Q: The target is protein maestro-like from Durocryptodira, possibly a single domain of it.

Target sequence: MFVQVKNYEKFLLDILIRALHDTLSSEVIGESMKALAKVMKENDVGSSFRDLTQQIRTYFDNEDDPLYSLAFVLFGILARLTKRTWKAYFADQVRQSWVTLLLHLQDPNPQVSMKCRATFHLCALFLGLKRLQTAINEHLGGTAELKPEEL

Starting minibinder: SREEEELEEEIDEVLEEIRELAEPLGNAEEVMNKIKRQMNRYMRASEDKVKPLKVILKVLRYVLMYLMLMSGDDGDNSEDVDELFRELRELRR

In silico complex, binder last:
Amino acid sequence: MFVQVKNYEKFLLDILIRALHDTLSSEVIGESMKALAKVMKENDVGSSFRDLTQQIRTYFDNEDDPLYSLAFVLFGILARLTKRTWKAYFADQVRQSWVTLLLHLQDPNPQVSMKCRATFHLCALFLGLKRLQTAINEHLGGTAELKPEEL
Amino acid sequence: SREEEELEEEIDEVLEEIRELAEPLGNAEEVMNKIKRQMNRYMRASEDKVKPLKVILKVLRYVLMYLMLMSGDDGDNSEDVDELFRELRELRR
């Protein structure tokens, strides 16, 4: 029973990652991203962590508002899923994406802006500057922002 | 308008500073392309040009401060960090 459930979830994860790679339809991509978010909140992604991170970042350069919002959500979930073995890798991915995160903090689309701010807060912890990490925890944990645990 | 022209001039100055800081890091073209795309999004979203230009300027100042941190002395980061987060807090309100 439990082995079959775990295999089904792994199979579903693989199907959704392939859908992101193979599909040209922005609508199908968006539905795949929504399904990925649900799976990733309940399951570790294991060895798919690197491929997912690189794939999600390609959507930071699109001008498709639903996909922007979903990409930020998925990147924030990846930040939460980052285990010790992936920490250095993900920190580098955050550094490469930081300008994008800053540019979208006040995106004219409020859904993009809101999701970007939540993911910015989670990702700031990886920047490797102790003073910056401490200041982020004190300033971005304020009452007016979506907190990282609420993603 | 005059306010619009002043904002555009200040934005051009910040963009040049961003380019100068990004060139030694090896990613200036990528950074400038991302900025151009996002500036176009701000301008397309508003009928009033002054309001999006103000937002653009604030966001570009955060990019500039980040690049200064990446190129600056690690031992002298605390005031730069505090200033960056004071500006970000004003954005969130």

A: All structures and binding effects here are model predictions, so experiments might show something different.

Q: What is the impact on binding of mutating the binder from L to K at position 60, Y to G at 66 and S to P at 78?

A: Predicted binding strength falls sharply, so the start remains the running best. Y66, in binder helix 3, packs against target W98, V99 and L102, whereas glycine only grazes W98 and L102. Positions 60 and 78 lose marginal contacts. Uncovering that hydrophobic patch is a plausible cause, though proline may also disturb helix 4.

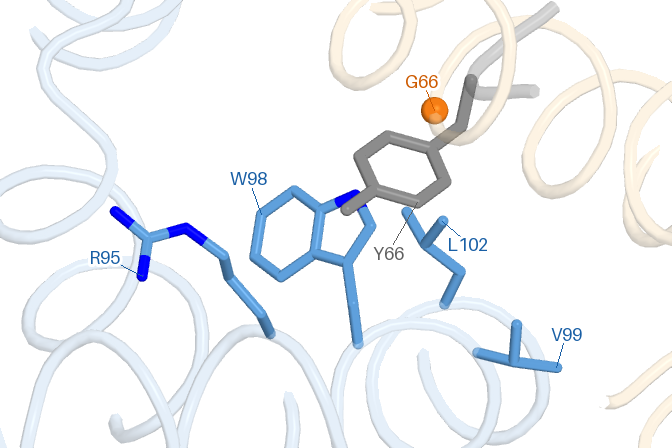
Y to G at position 66 near target W98, V99 and L102, with the old side chain gray, the new one orange and target residues blue. Throughout, dashed lines are the polar contacts of just the one model drawn; the text follows the consensus of the predictions, so the two can differ.

Q: Are Q to Y at position 38 and V to T at 59 neutral together?

A: No, they are predicted to be beneficial, and this variant becomes the running best. In helix 2, Q38 lies against target L103 and H104 and hydrogen bonds to D107 and the L103 backbone. Tyrosine keeps the L103 packing and bonds instead to the backbone of target Q106. A ring with a polar tip may suit this junction of helix and loop. T59 rests on L103 as valine does, but neither mutation is isolated.

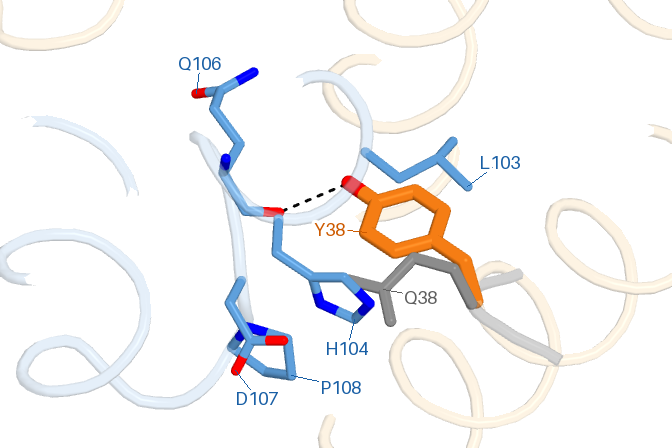
Q to Y at position 38, beside target L103, H104, Q106 and D107.

Q: Is it favourable to combine N to R at position 33 with Y to F at 62?

A: The prediction is neutral, so neither is kept. Neither residue at 33 holds a target contact. In helix 3, Y62 only brushes target L102, while phenylalanine, lacking the hydroxyl, settles against L105, I136, H139 and L140. Binder K34 and R37 lose their salt bridges to target D61, which may offset that packing.

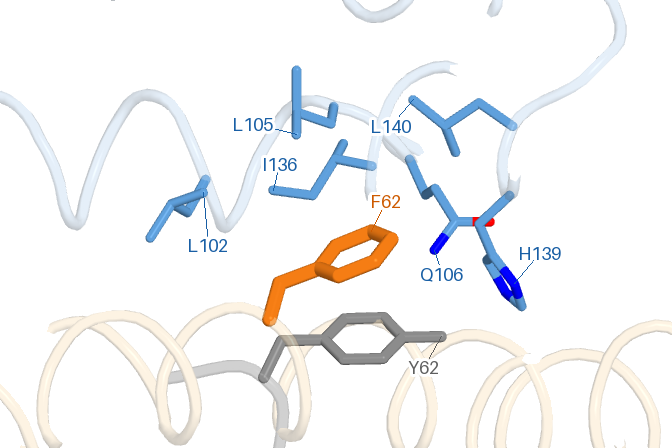
Y to F at position 62, with target L105, I136, H139 and L140.

Q: How does Y to F at position 62 affect binding when paired with V to L at 81?

A: Predicted binding is essentially unaffected, and the running best stands. F62 again reaches target I136 and H139. In helix 4, L81 packs against target R131, which valine only skims, while binder K34 loses its bridge to target D61. The added packing brings no evident benefit.

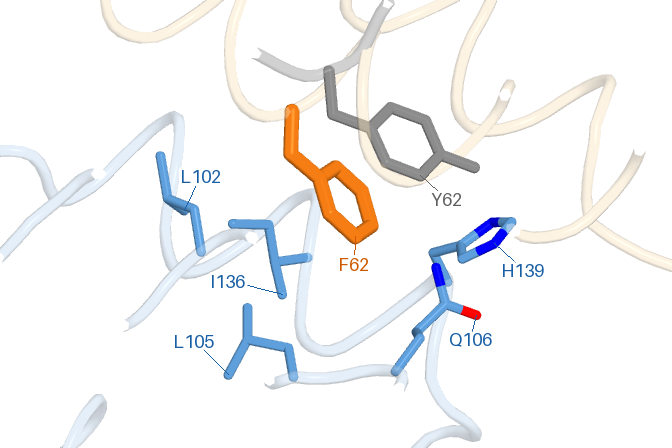
Y to F at position 62, with target L102, I136 and H139.

Q: Is N to R at position 33 with V to L at 81 a neutral change?

A: Yes, it is modelled as neutral and is set aside. R33 still finds no steady partner, and L81 hardly reaches target R131. Binder K34 and R37 both lose their salt bridges to target D61, suggesting that these are dispensable.

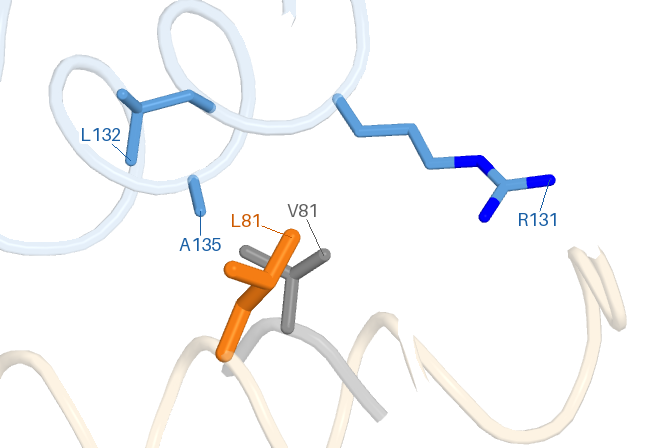
V to L at position 81, near target R131, L132 and A135.

Q: Do Y to I at position 42, L to F at 88 and L to K at 91 favour binding?

A: No, they are predicted to be strongly unfavourable and are dropped. Y42, in helix 2, covers target loop residues D107 and P108, but isoleucine reaches only P108. In helix 4, F88 gains packing on target A135, I136 and H139, while K91 gives up leucine's contact with Q106. The binder shifts, separating its V55 from target Q106 and its T59 from L103. A looser hold on this region may explain the loss.

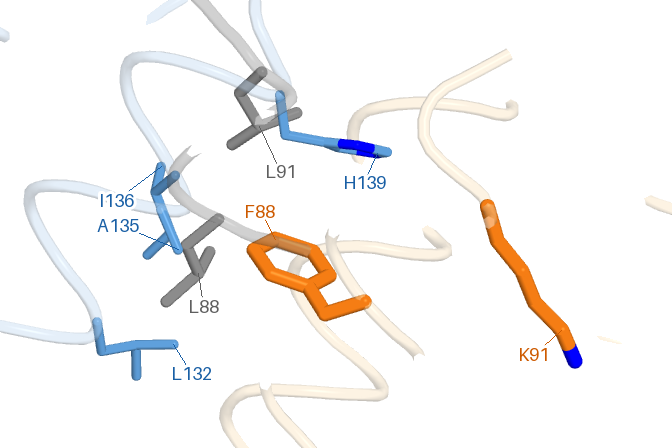
L to F at position 88 and L to K at 91 near target A135, I136 and H139, with the old binder overlaid on the new pose.

Q: What do F to W at position 85 and R to F at 92 do to binding strength?

A: Computed binding stays about level, so neither carries forward. Both sit in helix 4. Tryptophan retains phenylalanine's contacts with target L132 and I136 but loses A135 and H139. R92 bridges to target E145 while lying near the like-charged R117, and F92 instead packs against R117, F120 and H121. These exchanges may roughly cancel.

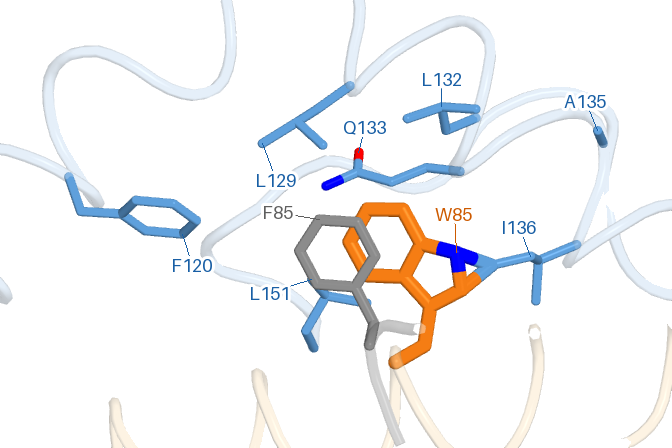
F to W at position 85, among target L132, A135 and I136.

Q: Is the combination of K to M at position 34, R to I at 44 and Y to P at 66 neutral?

A: No, it is predicted to be highly detrimental, and the running best is unchanged. In helix 2, M34 trades lysine's bonds with target D61 and T100 for packing on V99. Position 44 has no lasting contact either way. P66 loses target W98 and L102, and the binder moves. Proline lacks the backbone hydrogen a helix needs, so both distortion and the missing ring could contribute.

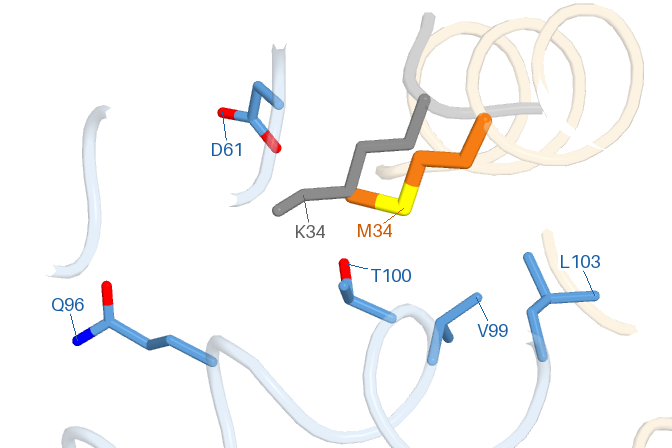
K to M at position 34, near target D61, V99 and T100.

Q: Would L to E at position 69 and R to V at 92 be favourable?

A: They are predicted neither to help nor to harm, and are not kept. In helix 3, E69 packs against target L129, which leucine scarcely meets. V92 replaces arginine's mixed charge interactions with packing on target L105 and F120 and a backbone hydrogen bond to H121. This end of the binder appears adaptable.

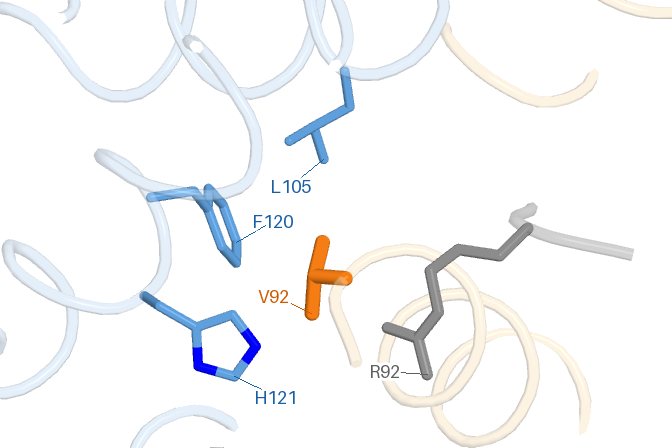
R to V at position 92 near target L105, F120 and H121, with the old binder overlaid on the new pose.

Q: What is the effect of L to R at position 91 and R to L at 92?

A: Modelled binding strength is about the same, so the running best stays. R91 loses leucine's contact with target Q106, while L92 packs against target H139 and bonds to it through its own backbone. Position 92 changes partners readily, which suggests that it is not a fixed anchor.

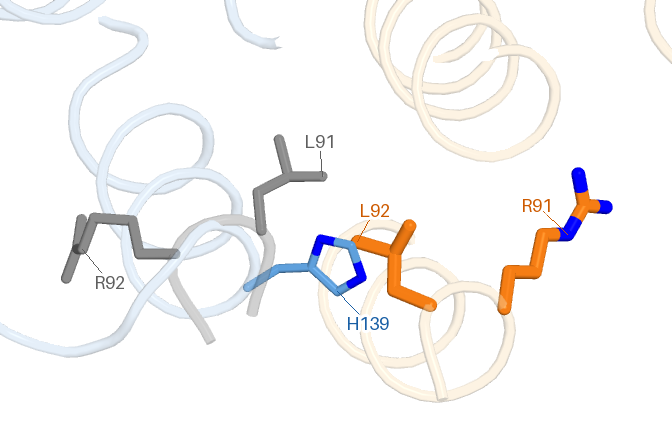
L to R at position 91 and R to L at 92 near target H139, with the old binder overlaid on the new pose.

Q: Are Y to V at position 38 and V to Y at 55 neutral for binding?

A: No, they are predicted to be detrimental and are discarded. V38 still touches target L103 but cannot hydrogen bond to the Q106 backbone, although binder Y42 picks up such a bond. In helix 3, the larger Y55 makes less contact with target Q106 than valine does. Either mutation could spoil the fit against this loop.

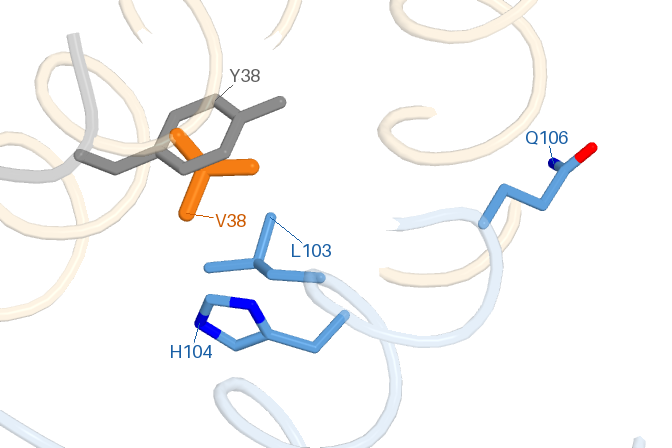
Y to V at position 38, beside target L103, H104 and Q106.

Q: Is R to S at position 41 with L to I at 69 a favourable change?

A: It is neutral in the predictions and is not adopted. From helix 2, R41 bridges to target D65 and D107, bonds to the E63 backbone and packs on Y68. Serine merely brushes target P108, while I69 gains packing on L129. The contacts do not explain why losing so much costs so little.

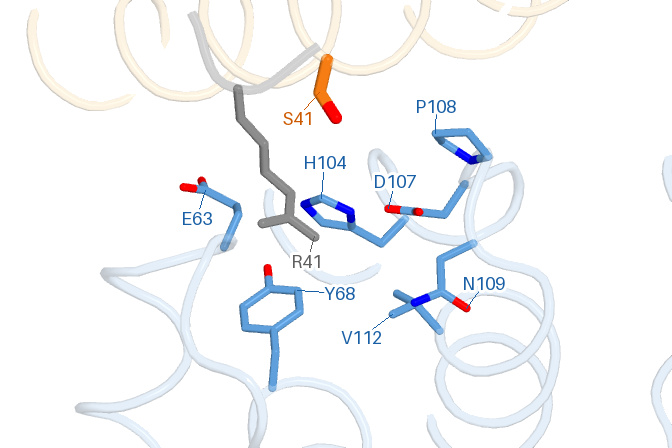
R to S at position 41, near target E63, Y68, D107 and P108.

Q: How does binding respond to K to N at position 34, Y to E at 38 and L to E at 91?

A: Predicted binding strength drops steeply, so none is kept. N34 loses lysine's bonds to target D61 and T100, and E91 leaves Q106. E38 hydrogen bonds to target Y68 and H104, but gives up the Q106 backbone and brings a negative charge close to D107. Repulsion there is plausible, though the mutations cannot be separated.

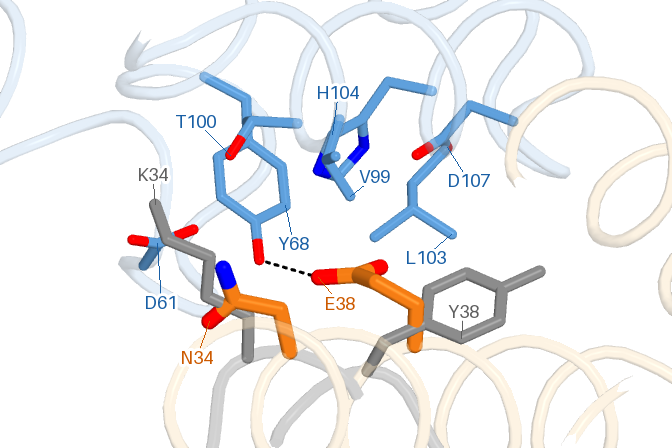
Y to E at position 38 and K to N at 34, near target D61, T100, H104 and D107.

Q: Is it neutral to combine K to A at position 58, Y to F at 62 and F to E at 85?

A: No, the predicted effect is beneficial, making this the running best. In helix 3, K58 only skims target Q106, whereas A58 sits against H139. F62 packs on target L105, I136 and H139. E85 exchanges hydrophobic packing for a salt bridge to target R131, which binder M65 now also touches. Since F62 appears in neutral variants too, the gain probably needs one or both of the other mutations.

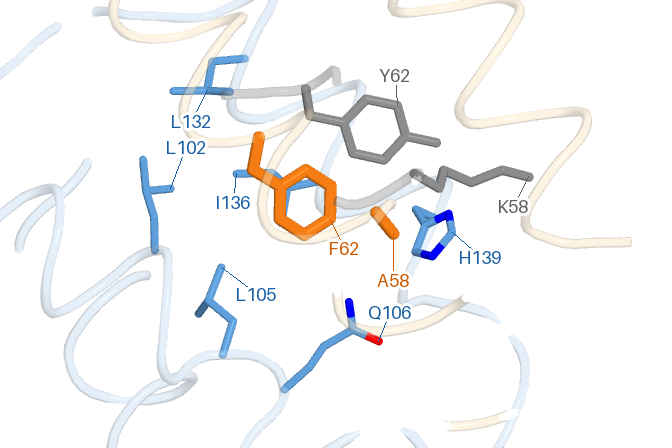
Y to F at position 62 and K to A at 58 near target L105, I136 and H139, with the old binder overlaid on the new pose.

Q: Are R to K at position 41 and E to Y at 85 favourable?

A: They are predicted to be neutral, leaving the running best in place. K41 keeps the positive charge and the contacts with target D107 and P108, bridging to D65 instead of D64. Y85 swaps the bridge to target R131 for packing on T134 and A135, so that bridge seems replaceable.

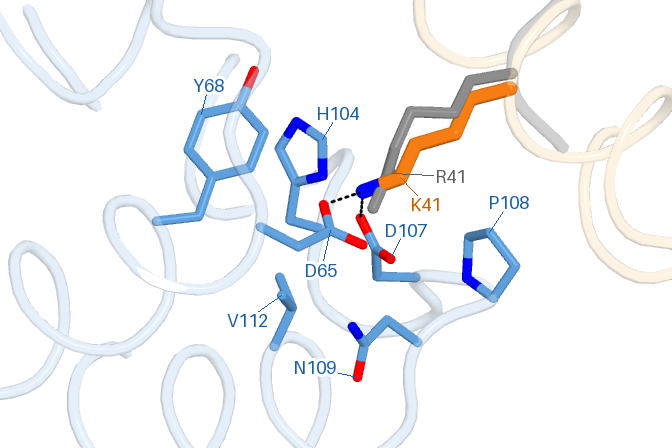
R to K at position 41, near target D65, D107 and P108.

Q: Which design is best overall?

A: The best predicted binder carries Q to Y at position 38, K to A at 58, V to T at 59, Y to F at 62 and F to E at 85. It is expected to bind better than the start, and its modelled interface is confident.

Final sequence: SREEEELEEEIDEVLEEIRELAEPLGNAEEVMNKIKRYMNRYMRASEDKVKPLKVILATLRFVLMYLMLMSGDDGDNSEDVDELERELRELRR

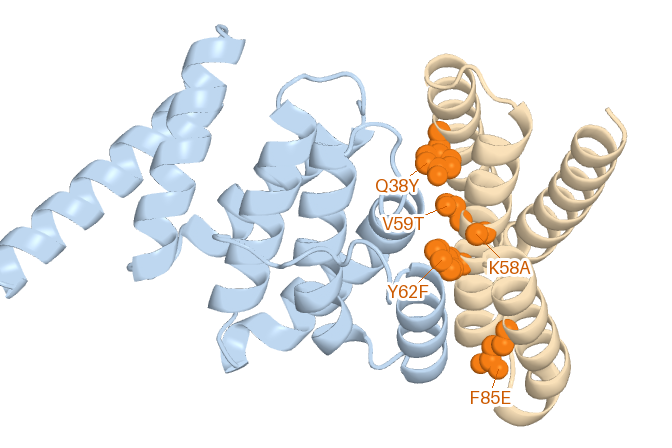
The whole final complex, with the target pale blue, the binder pale orange and side chains that differ from the start as orange spheres.

Q: What does this target want from a binder?

A: The predictions favour hydrophobic cover for the target helix bearing W98, V99, L102 and L103, supplied by binder V31, I35, T59, V63 and the aromatic Y66. Along the following target loop, Q106 to P108, they favour tyrosines at binder positions 38 and 42 and a compact valine at 55. A small residue at 58 with phenylalanine at 62 fits against target H139, with the ring also reaching L105 and I136. These preferences are inferred from combined mutations.

Binder positions 33, 41, 69, 81, 85 and 92 appear tolerant, and salt bridges to target D61 look optional. The predictions argue against glycine or proline at 66, valine or glutamate at 38, and combinations that loosen the hold on target L103 and the loop beside it.